A binder for this site on a START domain-containing protein from Prosthecochloris has to satisfy a chemically mixed surface. One helix places aromatic rings beside acidic and basic side chains, while neighboring loops present a tryptophan, prolines and polar amides. Burying nonpolar surface is generally favorable, but burying a polar group costs energy unless a new partner replaces the water it loses.

The target sequence is: MTEAQGSGDAGHELHLFDDIQWDFRVEHKDIRVYSAPLEESGLLGFRGVVSFQADLKKLVGLFHDTDSYHRWVHQLSSMKLLERGEGLRYVMQQVINAPWPLPPREMIVRTSLAEAGEDAIAVFMISDPDFLPRDTRYCRVERTFGKWVFEPLENRSIRITFMMFVDPGPDIPASIANTAMFEVPFYSLQKLRRLAQDDSYQPAFPDEISRYLMIE

The starting binder is a nanobody (VHH): QVQLQESGGGLVQAGGSLRLSCAASGRTDSVNTMGWFRQAPGKEREFVAAINLVLDLTNYADSVKGRFTISRDNAKNTVYLQMNSLKPEDTAVYYCAAGDGILSRRGIDYWGQGTQVTVSS

Backbone model:
């Protein structure tokens, strides 16, 4: 067994969340939210799904435009790009609001983009909590992982699936953490949809991705 | 902006029940979550319960789970906290809070004035 050792590559991440039996929770404004137990701690993973007419290149550009993440990432208080690489291989410091009166959570995440089937792409996010020294202003998230999947459909529609798990630290009880995390896929997908449909927002598309992964 | 008015506090014997209400008035279009916090003398204010008004999701502090129920009146921007099986440890000033999202420090836009709950042994 070598999941953490030799299997940390992008090929291993393609199967992240694949064997999860998701429990439906709510549908509102065409956004469906699901949850599943992923760990013994009582913390849940969450899945959000939405479909709408969208431009795949614009969606990739939205992830490339890290300066605009505050416009759609739910509860994002601040964001700093620490490392930029091709294929959306970024390291980012994200500070996320926490329930009052707790200190904000700090996530250090590595992202990457890969093909996910014939016409789909995925963006992975994996915590790298030792990338920066600890900062007493924040509670460092030690473990988080996530997967965005973008699947072209008919009629120029794209189905967007967002799956995520966050361990927010010991001072947030699981029941509170699970409710807070339930909101993340819903509001993030809602804001992402609004931004994706905003004709005045035109993020740059990183051209190396078209050569590397997909048509269009 | 938004005004929050609590009611329903009082003195009750251990094992008894109370129902708190919090009515939101004014420009409530930016409020998607309402909840309750409490503060006992000499202690920090702590979370009790919240309800997301858009998603109808509820959440409870472990210390009150199974005893307290948060609910809402969809027509009136009012939330209720039904408190059953009350214990002396539940004695506190109970505050209504409202805001966007998870009721974080940045997400709480409004606080009520508080209502006293006293549970006698």

All structures and outcomes here come from computation, not from laboratory measurement. Residues are numbered sequentially along each chain rather than by an antibody scheme. Every mutation is in the binder, and each design is built from and compared with the best so far, called the reference.

In the starting model, the binder's CDR2 loop lies against the target helix bearing Phe182, Glu183, Phe186 and Tyr187. CDR3 meets the target's loops at Gln75 and from Asn97 to Pro101, and framework residues gather around target Trp100.

## Design 1: Ile102Arg

Ile102Arg, in CDR3, weakens predicted binding. The isoleucine nestles among target Gln75, Asn97, Ala98, Pro99 and Ala180, whereas the arginine variant cannot be placed reliably. A long, charged side chain probably suits this uncharged pocket poorly.

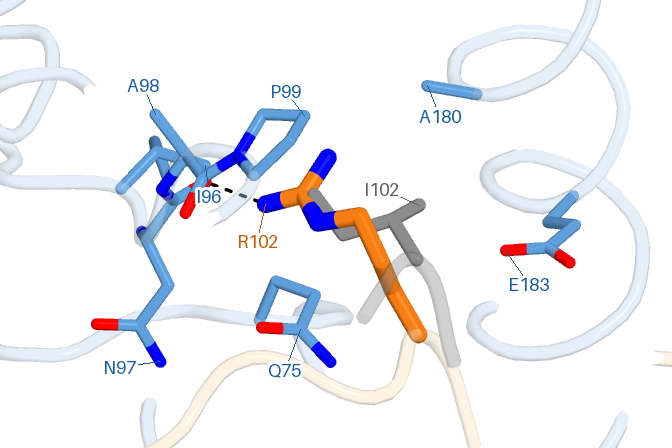
Ile102Arg beside target Gln75, Asn97, Pro99 and Ala180, with the old side chain gray, the new one orange and target residues blue. Dashes in these pictures mark polar contacts in a single prediction; the discussion ignores those that don't recur across predictions.

## Design 2: Asp100Gly + Ile102Val + Ser104Ala

With Asp100Gly + Ile102Val + Ser104Ala, predicted binding is weaker. In the reference CDR3, Asp100 grazes target Gln75, Ile102 occupies its pocket, and Ser104 rests against target Asn97 and Ala98. Shortening all three may remove useful packing, but the variant has no dependable model, and no single mutation can be blamed.

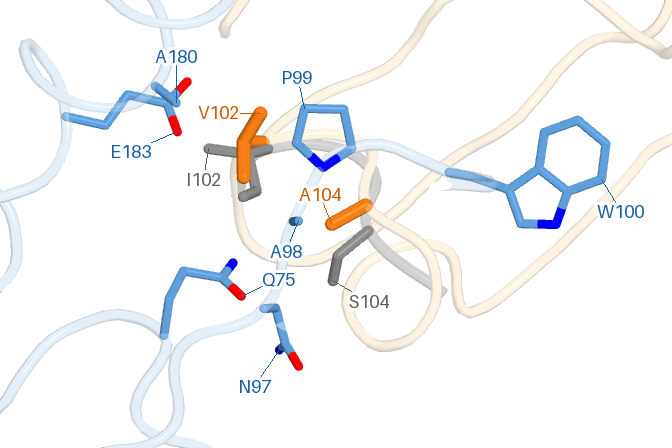
Ile102Val and Ser104Ala near target Gln75, Asn97, Ala98 and Pro99.

## Design 3: Asp56Pro + Ile102Phe + Leu103Phe

Asp56Pro + Ile102Phe + Leu103Phe strengthens predicted binding and becomes the reference. In CDR2, Asp56 has no consistent partner, but proline meets target Val26 and Phe182, a nonpolar patch suited to its ring. Phe102 offers a larger surface to the same pocket that isoleucine occupies. Binder Leu55 also gains contact with target Phe182 and Glu183, and binder Asn32 with target Tyr187.

There are losses too: Leu103 forms a backbone hydrogen bond with target Trp100, which Phe103 only brushes. Better packing plausibly outweighs such costs, although the three contributions cannot be separated.

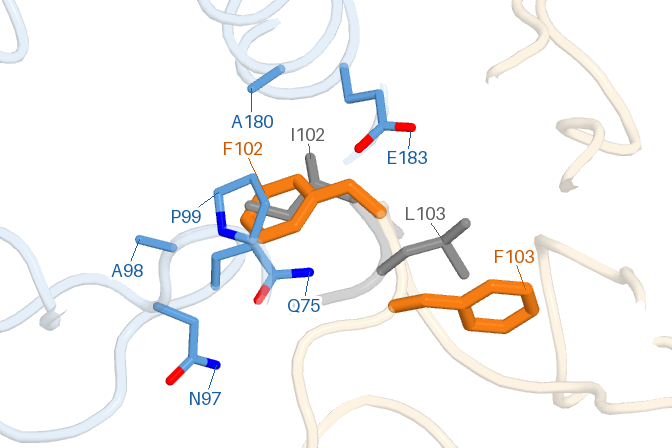
Ile102Phe and Leu103Phe with target Gln75, Asn97, Pro99 and Ala180.

## Design 4: Leu57Ile + Phe102Tyr + Arg105Gly

Leu57Ile + Phe102Tyr + Arg105Gly gives weaker predicted binding. Ile57 keeps leucine's contacts with the target helix, and Tyr102 trades target Ala180 for Glu183. In CDR3, Gly105 loses the arginine's contact with target Trp100, although binder Ser104 gains a hydrogen bond to that tryptophan's backbone. The missing arginine, the added hydroxyl or both could be responsible.

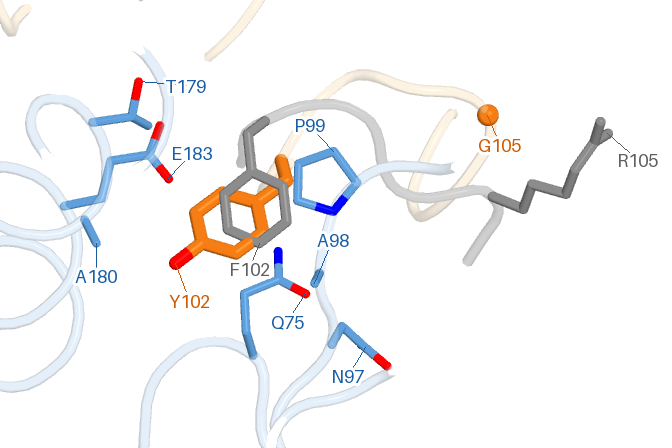
Phe102Tyr and Arg105Gly with target Gln75, Pro99, Ala180 and Glu183.

## Design 5: Asn52Ile + Leu55Lys + Gly101His

After Asn52Ile + Leu55Lys + Gly101His, predicted binding is much weaker. In the reference, Asn52 hydrogen-bonds to target Glu183 and Tyr187, Leu55 lies against those residues and target Phe182 and Phe186, and Gly101 skims target Gln75 and Glu183. The variant's placement is uncertain, but each mutation has a possible cost. Isoleucine removes side-chain hydrogen bonds, lysine brings charge to a largely aromatic patch, and histidine adds bulk.

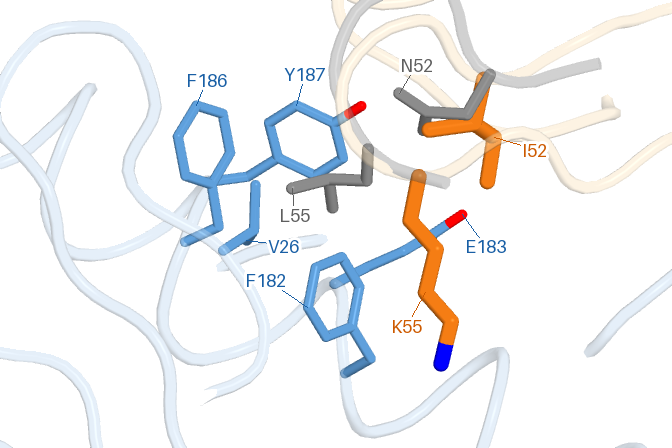
Leu55Lys and Asn52Ile near target Phe182, Glu183, Phe186 and Tyr187.

## Design 6: Val54Leu + Asp100Gln + Phe102Asp

Val54Leu + Asp100Gln + Phe102Asp greatly weakens predicted binding, and no trustworthy complex emerges. Leucine reshapes the side chain that meets target His28 and Phe186, and glutamine cannot preserve the salt bridge from Asp100 to target Lys191. At position 102, a pocket-filling ring gives way to a carboxylate that is probably costly to bury.

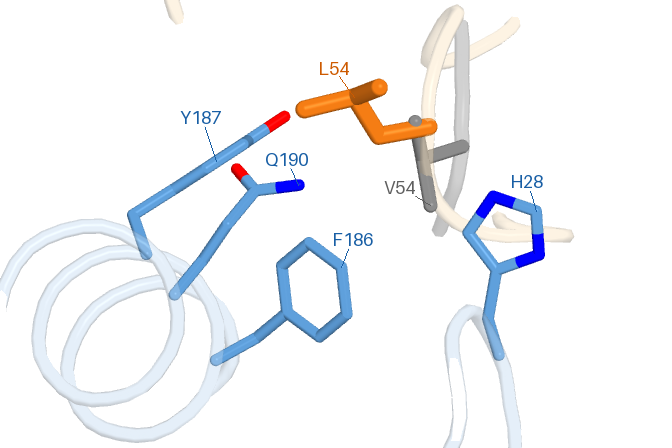
Val54Leu beside target His28, Phe186 and Tyr187.

## Design 7: Leu57Ile

Leu57Ile alone leaves predicted binding essentially unchanged and is not kept. Isoleucine retains contact with target Phe182 and Glu183 while losing Thr179. This tolerance suggests that the loss in design 4 comes from its other mutations.

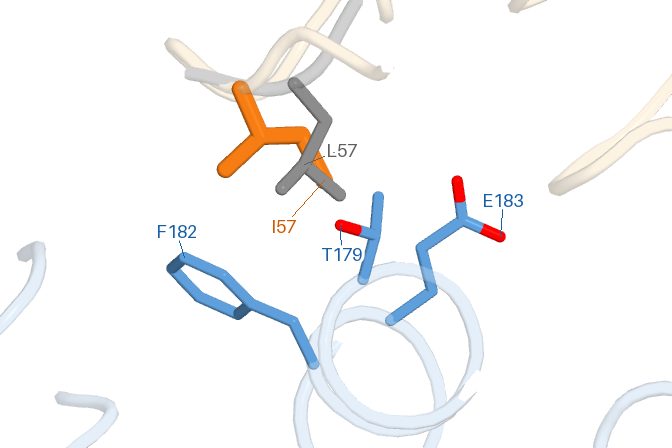
Leu57Ile beside target Thr179, Phe182 and Glu183.

## Design 8: Asn59His + Asp100Tyr + Arg105Phe

For Asn59His + Asp100Tyr + Arg105Phe, predicted binding is weaker. His59 in CDR2 settles against target Ser175 and Ile176, whereas asparagine makes only glancing contacts. Tyr100 gains a backbone hydrogen bond to target Gln75 and touches Lys191, but gives up the salt bridge. Phe105 scarcely reaches target Trp100, against which arginine rests. The new contacts apparently fail to repay these losses.

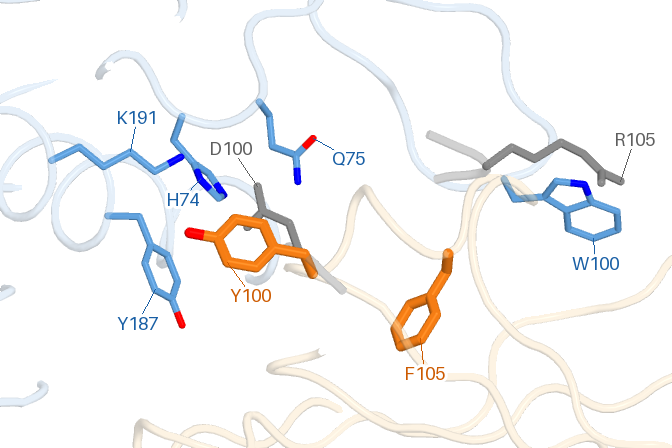
Asp100Tyr and Arg105Phe with target Gln75, Trp100 and Lys191.

## Design 9: Asn52Asp + Val54Ile + Arg106Gly

Asn52Asp + Val54Ile + Arg106Gly yields stronger predicted binding, and all three mutations carry forward. Ile54 keeps valine's contacts with target His28 and Phe186 and also reaches Tyr187 in this model. Asp52 rests against that tyrosine and retains the hydrogen bond to it, but the bond to target Glu183 is replaced by a close approach of like charges. Position 106 in CDR3 is marginal to the interface before and after. Added packing may offset the repulsion, though no mutation is tested alone.

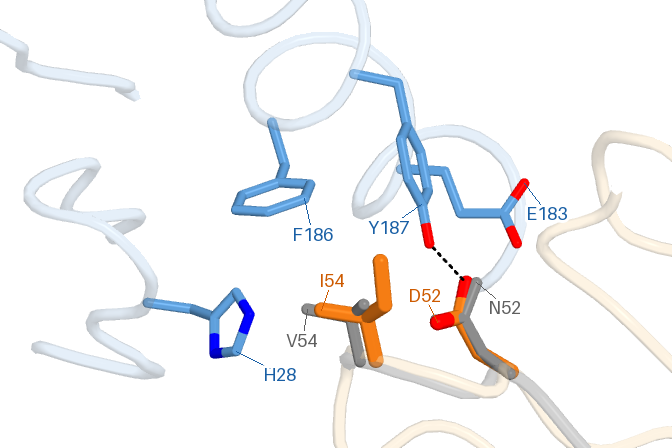
Val54Ile and Asn52Asp near target His28, Glu183, Phe186 and Tyr187.

## Design 10: Leu55Val + Leu57Met + Thr58Ala

Leu55Val + Leu57Met + Thr58Ala makes predicted binding much weaker and leaves the binder's position unresolved. In the reference, Leu55 spans target Phe182, Glu183, Phe186 and Tyr187, Leu57 meets target Thr179 and Phe182, and Thr58 is peripheral. Valine may be too short for the aromatic patch, but the other mutations could also contribute.

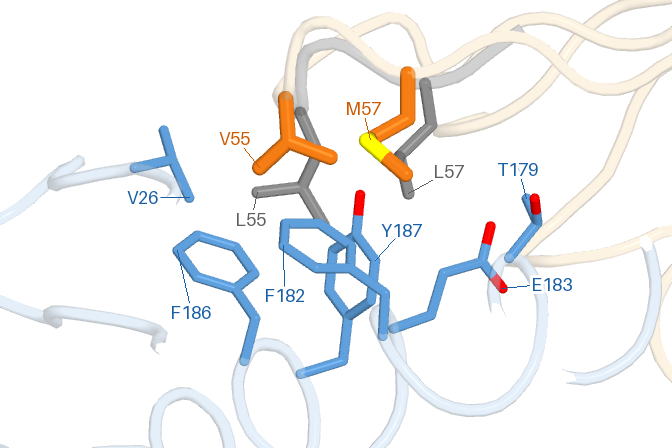
Leu55Val and Leu57Met near target Thr179, Phe182, Phe186 and Tyr187.

## Design 11: Ser30Ile

With Ser30Ile, predicted binding is stronger, and this design becomes the reference. Neither side chain at this CDR1 position makes lasting contact with the target. Elsewhere, binder Phe102 gains a backbone hydrogen bond to target Gln75 and renews contact with Ala98 and Pro99, while binder Ser104 leaves target Ala98. The effect may be indirect, but the contacts do not show how it arises.

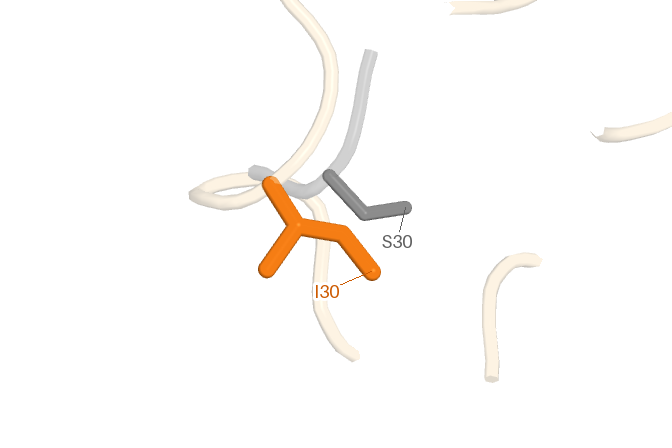
Ser30Ile, with no target residue near enough to be drawn.

## Design 12: Pro56Leu + Phe103Tyr + Arg105Leu

Pro56Leu + Phe103Tyr + Arg105Leu sharply weakens predicted binding. Leu56 loses proline's contacts with target Val26 and Phe182. Leu105 only grazes target Trp100, whereas arginine lies against both it and Pro101. Phe103 has a backbone hydrogen bond to target Trp100 in the current reference, but Tyr103 instead enters the pocket normally held by binder Phe102, which loses target Gln75. CDR3 thus appears to slip out of register.

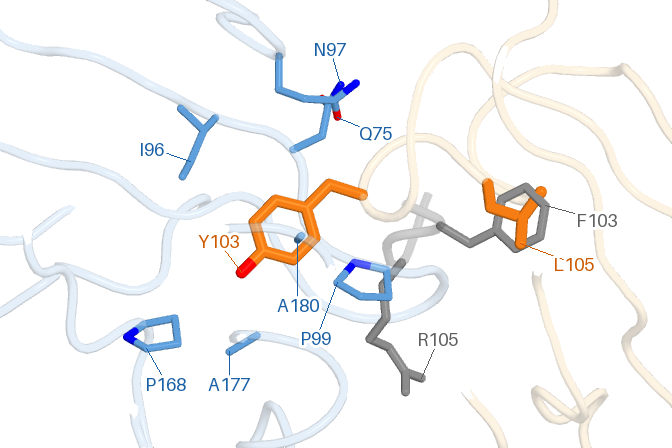
Phe103Tyr and Arg105Leu near target Gln75, Asn97, Pro99 and Ala180, with the old binder superimposed on the new pose.

## Design 13: Asn32Tyr + Phe102Ile + Arg105Leu

Asn32Tyr + Phe102Ile + Arg105Leu produces much weaker predicted binding. Tyr32 in CDR1 still meets target Tyr187, and Leu105 keeps target Trp100 but loses Pro101. Of phenylalanine's partners, Ile102 retains only target Glu183. The binder also shifts, and its framework residues Phe37 and Phe47 leave target Trp100. Because isoleucine occupies the pocket in the starting design, its withdrawal here probably depends on the surrounding mutations.

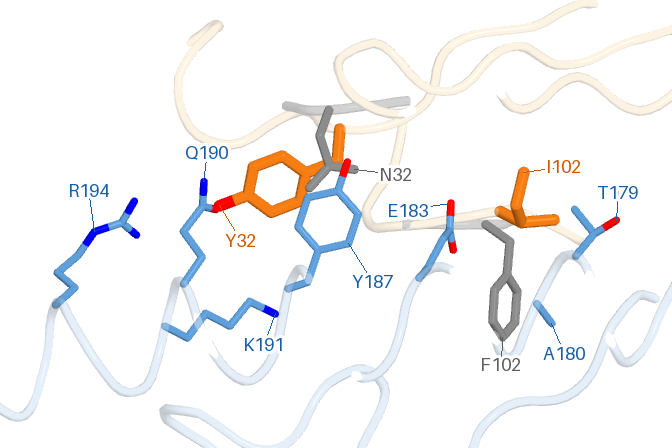
Phe102Ile and Asn32Tyr with target Ala180, Glu183 and Tyr187.

## Design 14: Arg105Gly

With Arg105Gly alone, predicted binding is much weaker. Arginine's contacts with target Trp100 and Pro101 disappear, and glycine only skims the pocket. Binder Phe102 meanwhile loses target Gln75 and Asn97 and picks up Thr179. Arginine's long chain and flat guanidinium group are well suited to lying against rings, and probably help hold CDR3 in place.

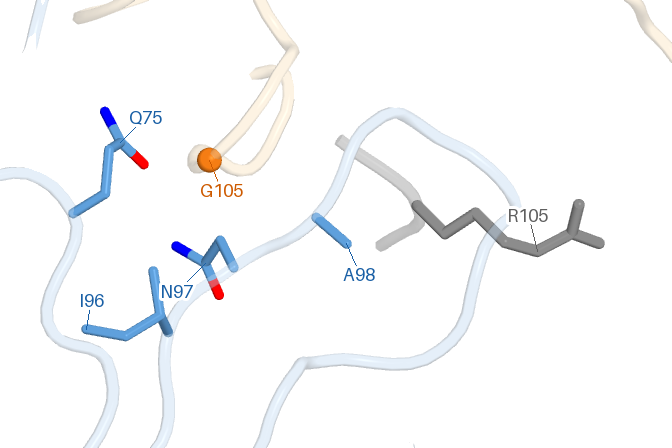
Arg105Gly near target Gln75, Ile96, Asn97 and Ala98, with the old binder superimposed on the new pose.

## Design 15: Asn32Glu + Leu55Arg + Phe102Tyr

Asn32Glu + Leu55Arg + Phe102Tyr leads to far weaker predicted binding, with no reliable arrangement of the complex. Charges replace Asn32, beside target Tyr187, and Leu55, on the aromatic face of the helix, while the ring at 102 gains a hydroxyl. The result fits a preference for leucine at 55, as do designs 5 and 10, although none isolates it.

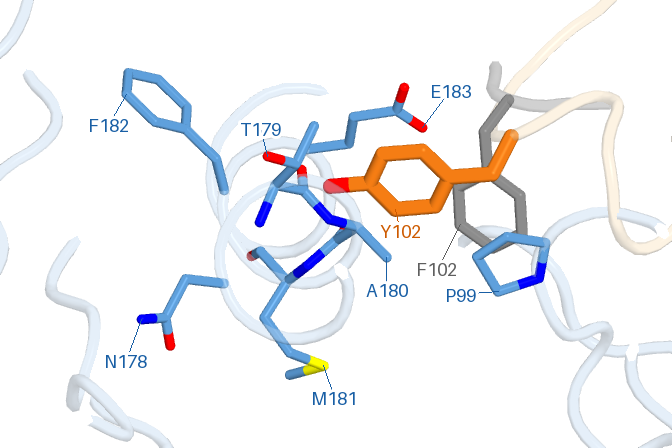
Phe102Tyr near target Pro99, Thr179, Ala180 and Glu183, with the variant superimposed on the earlier design's pose.

## Design 16: Leu57Ile + Phe102Tyr + Arg105Gly

Leu57Ile + Phe102Tyr + Arg105Gly, repeated on the current reference, makes predicted binding much weaker. Ile57 preserves contact with target Thr179 and Phe182. Tyr102 stays in the pocket but loses target Pro99 and the backbone hydrogen bonds to Gln75 and Glu183. Gly105 gives up target Trp100 and Pro101, and design 14 suggests that this mutation could suffice for the loss, so the cost of tyrosine remains uncertain.

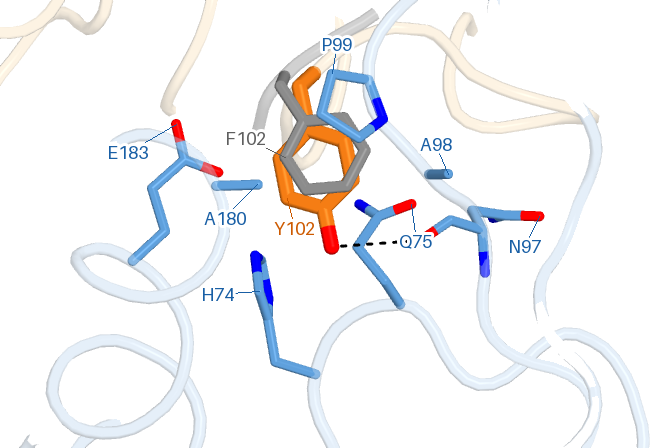
Phe102Tyr among target Gln75, Asn97, Pro99, Ala180 and Glu183.

## What the target favors

The best binder overall is design 11, carrying Ser30Ile + Asn52Asp + Val54Ile + Asp56Pro + Ile102Phe + Leu103Phe + Arg106Gly. Its predicted binding is much stronger than that of the starting nanobody, and its interface is modelled with confidence.

Its sequence is: QVQLQESGGGLVQAGGSLRLSCAASGRTDIVNTMGWFRQAPGKEREFVAAIDLILPLTNYADSVKGRFTISRDNAKNTVYLQMNSLKPEDTAVYYCAAGDGFFSRGGIDYWGQGTQVTVSS

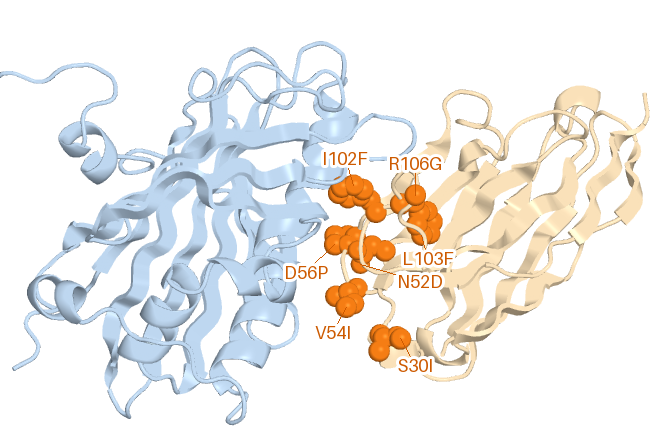
The final complex, with the target pale blue, the binder pale orange and side chains that differ from the start as orange spheres.

The predictions favor a nonpolar CDR2 surface of Ile54, Leu55, Pro56 and Leu57, covering target Phe182, Phe186 and Tyr187 and the adjacent Val26 and His28. Isoleucine is tolerated at binder position 57, and either asparagine or aspartate at 52 supplies a hydrogen bond to target Tyr187. Away from the contact surface, isoleucine is favored at binder position 30 for reasons that remain unclear.

In CDR3, the favored arrangement has Phe102 in the pocket between the target's loops and helix, Asp100 paired with target Lys191, and the backbone of residue 103 bonded to target Trp100. Binder Arg105 joins framework Phe37 and Phe47 around that tryptophan, and its value has direct support from a single mutation.

The predictions argue against replacing Arg105 with glycine. On the less certain evidence of combined mutations, they also disfavor leucine or phenylalanine there, a charged or shorter side chain at 55, and loss of the acid at 100. At binder position 102, they favor a bulky nonpolar side chain and disfavor charge of either sign.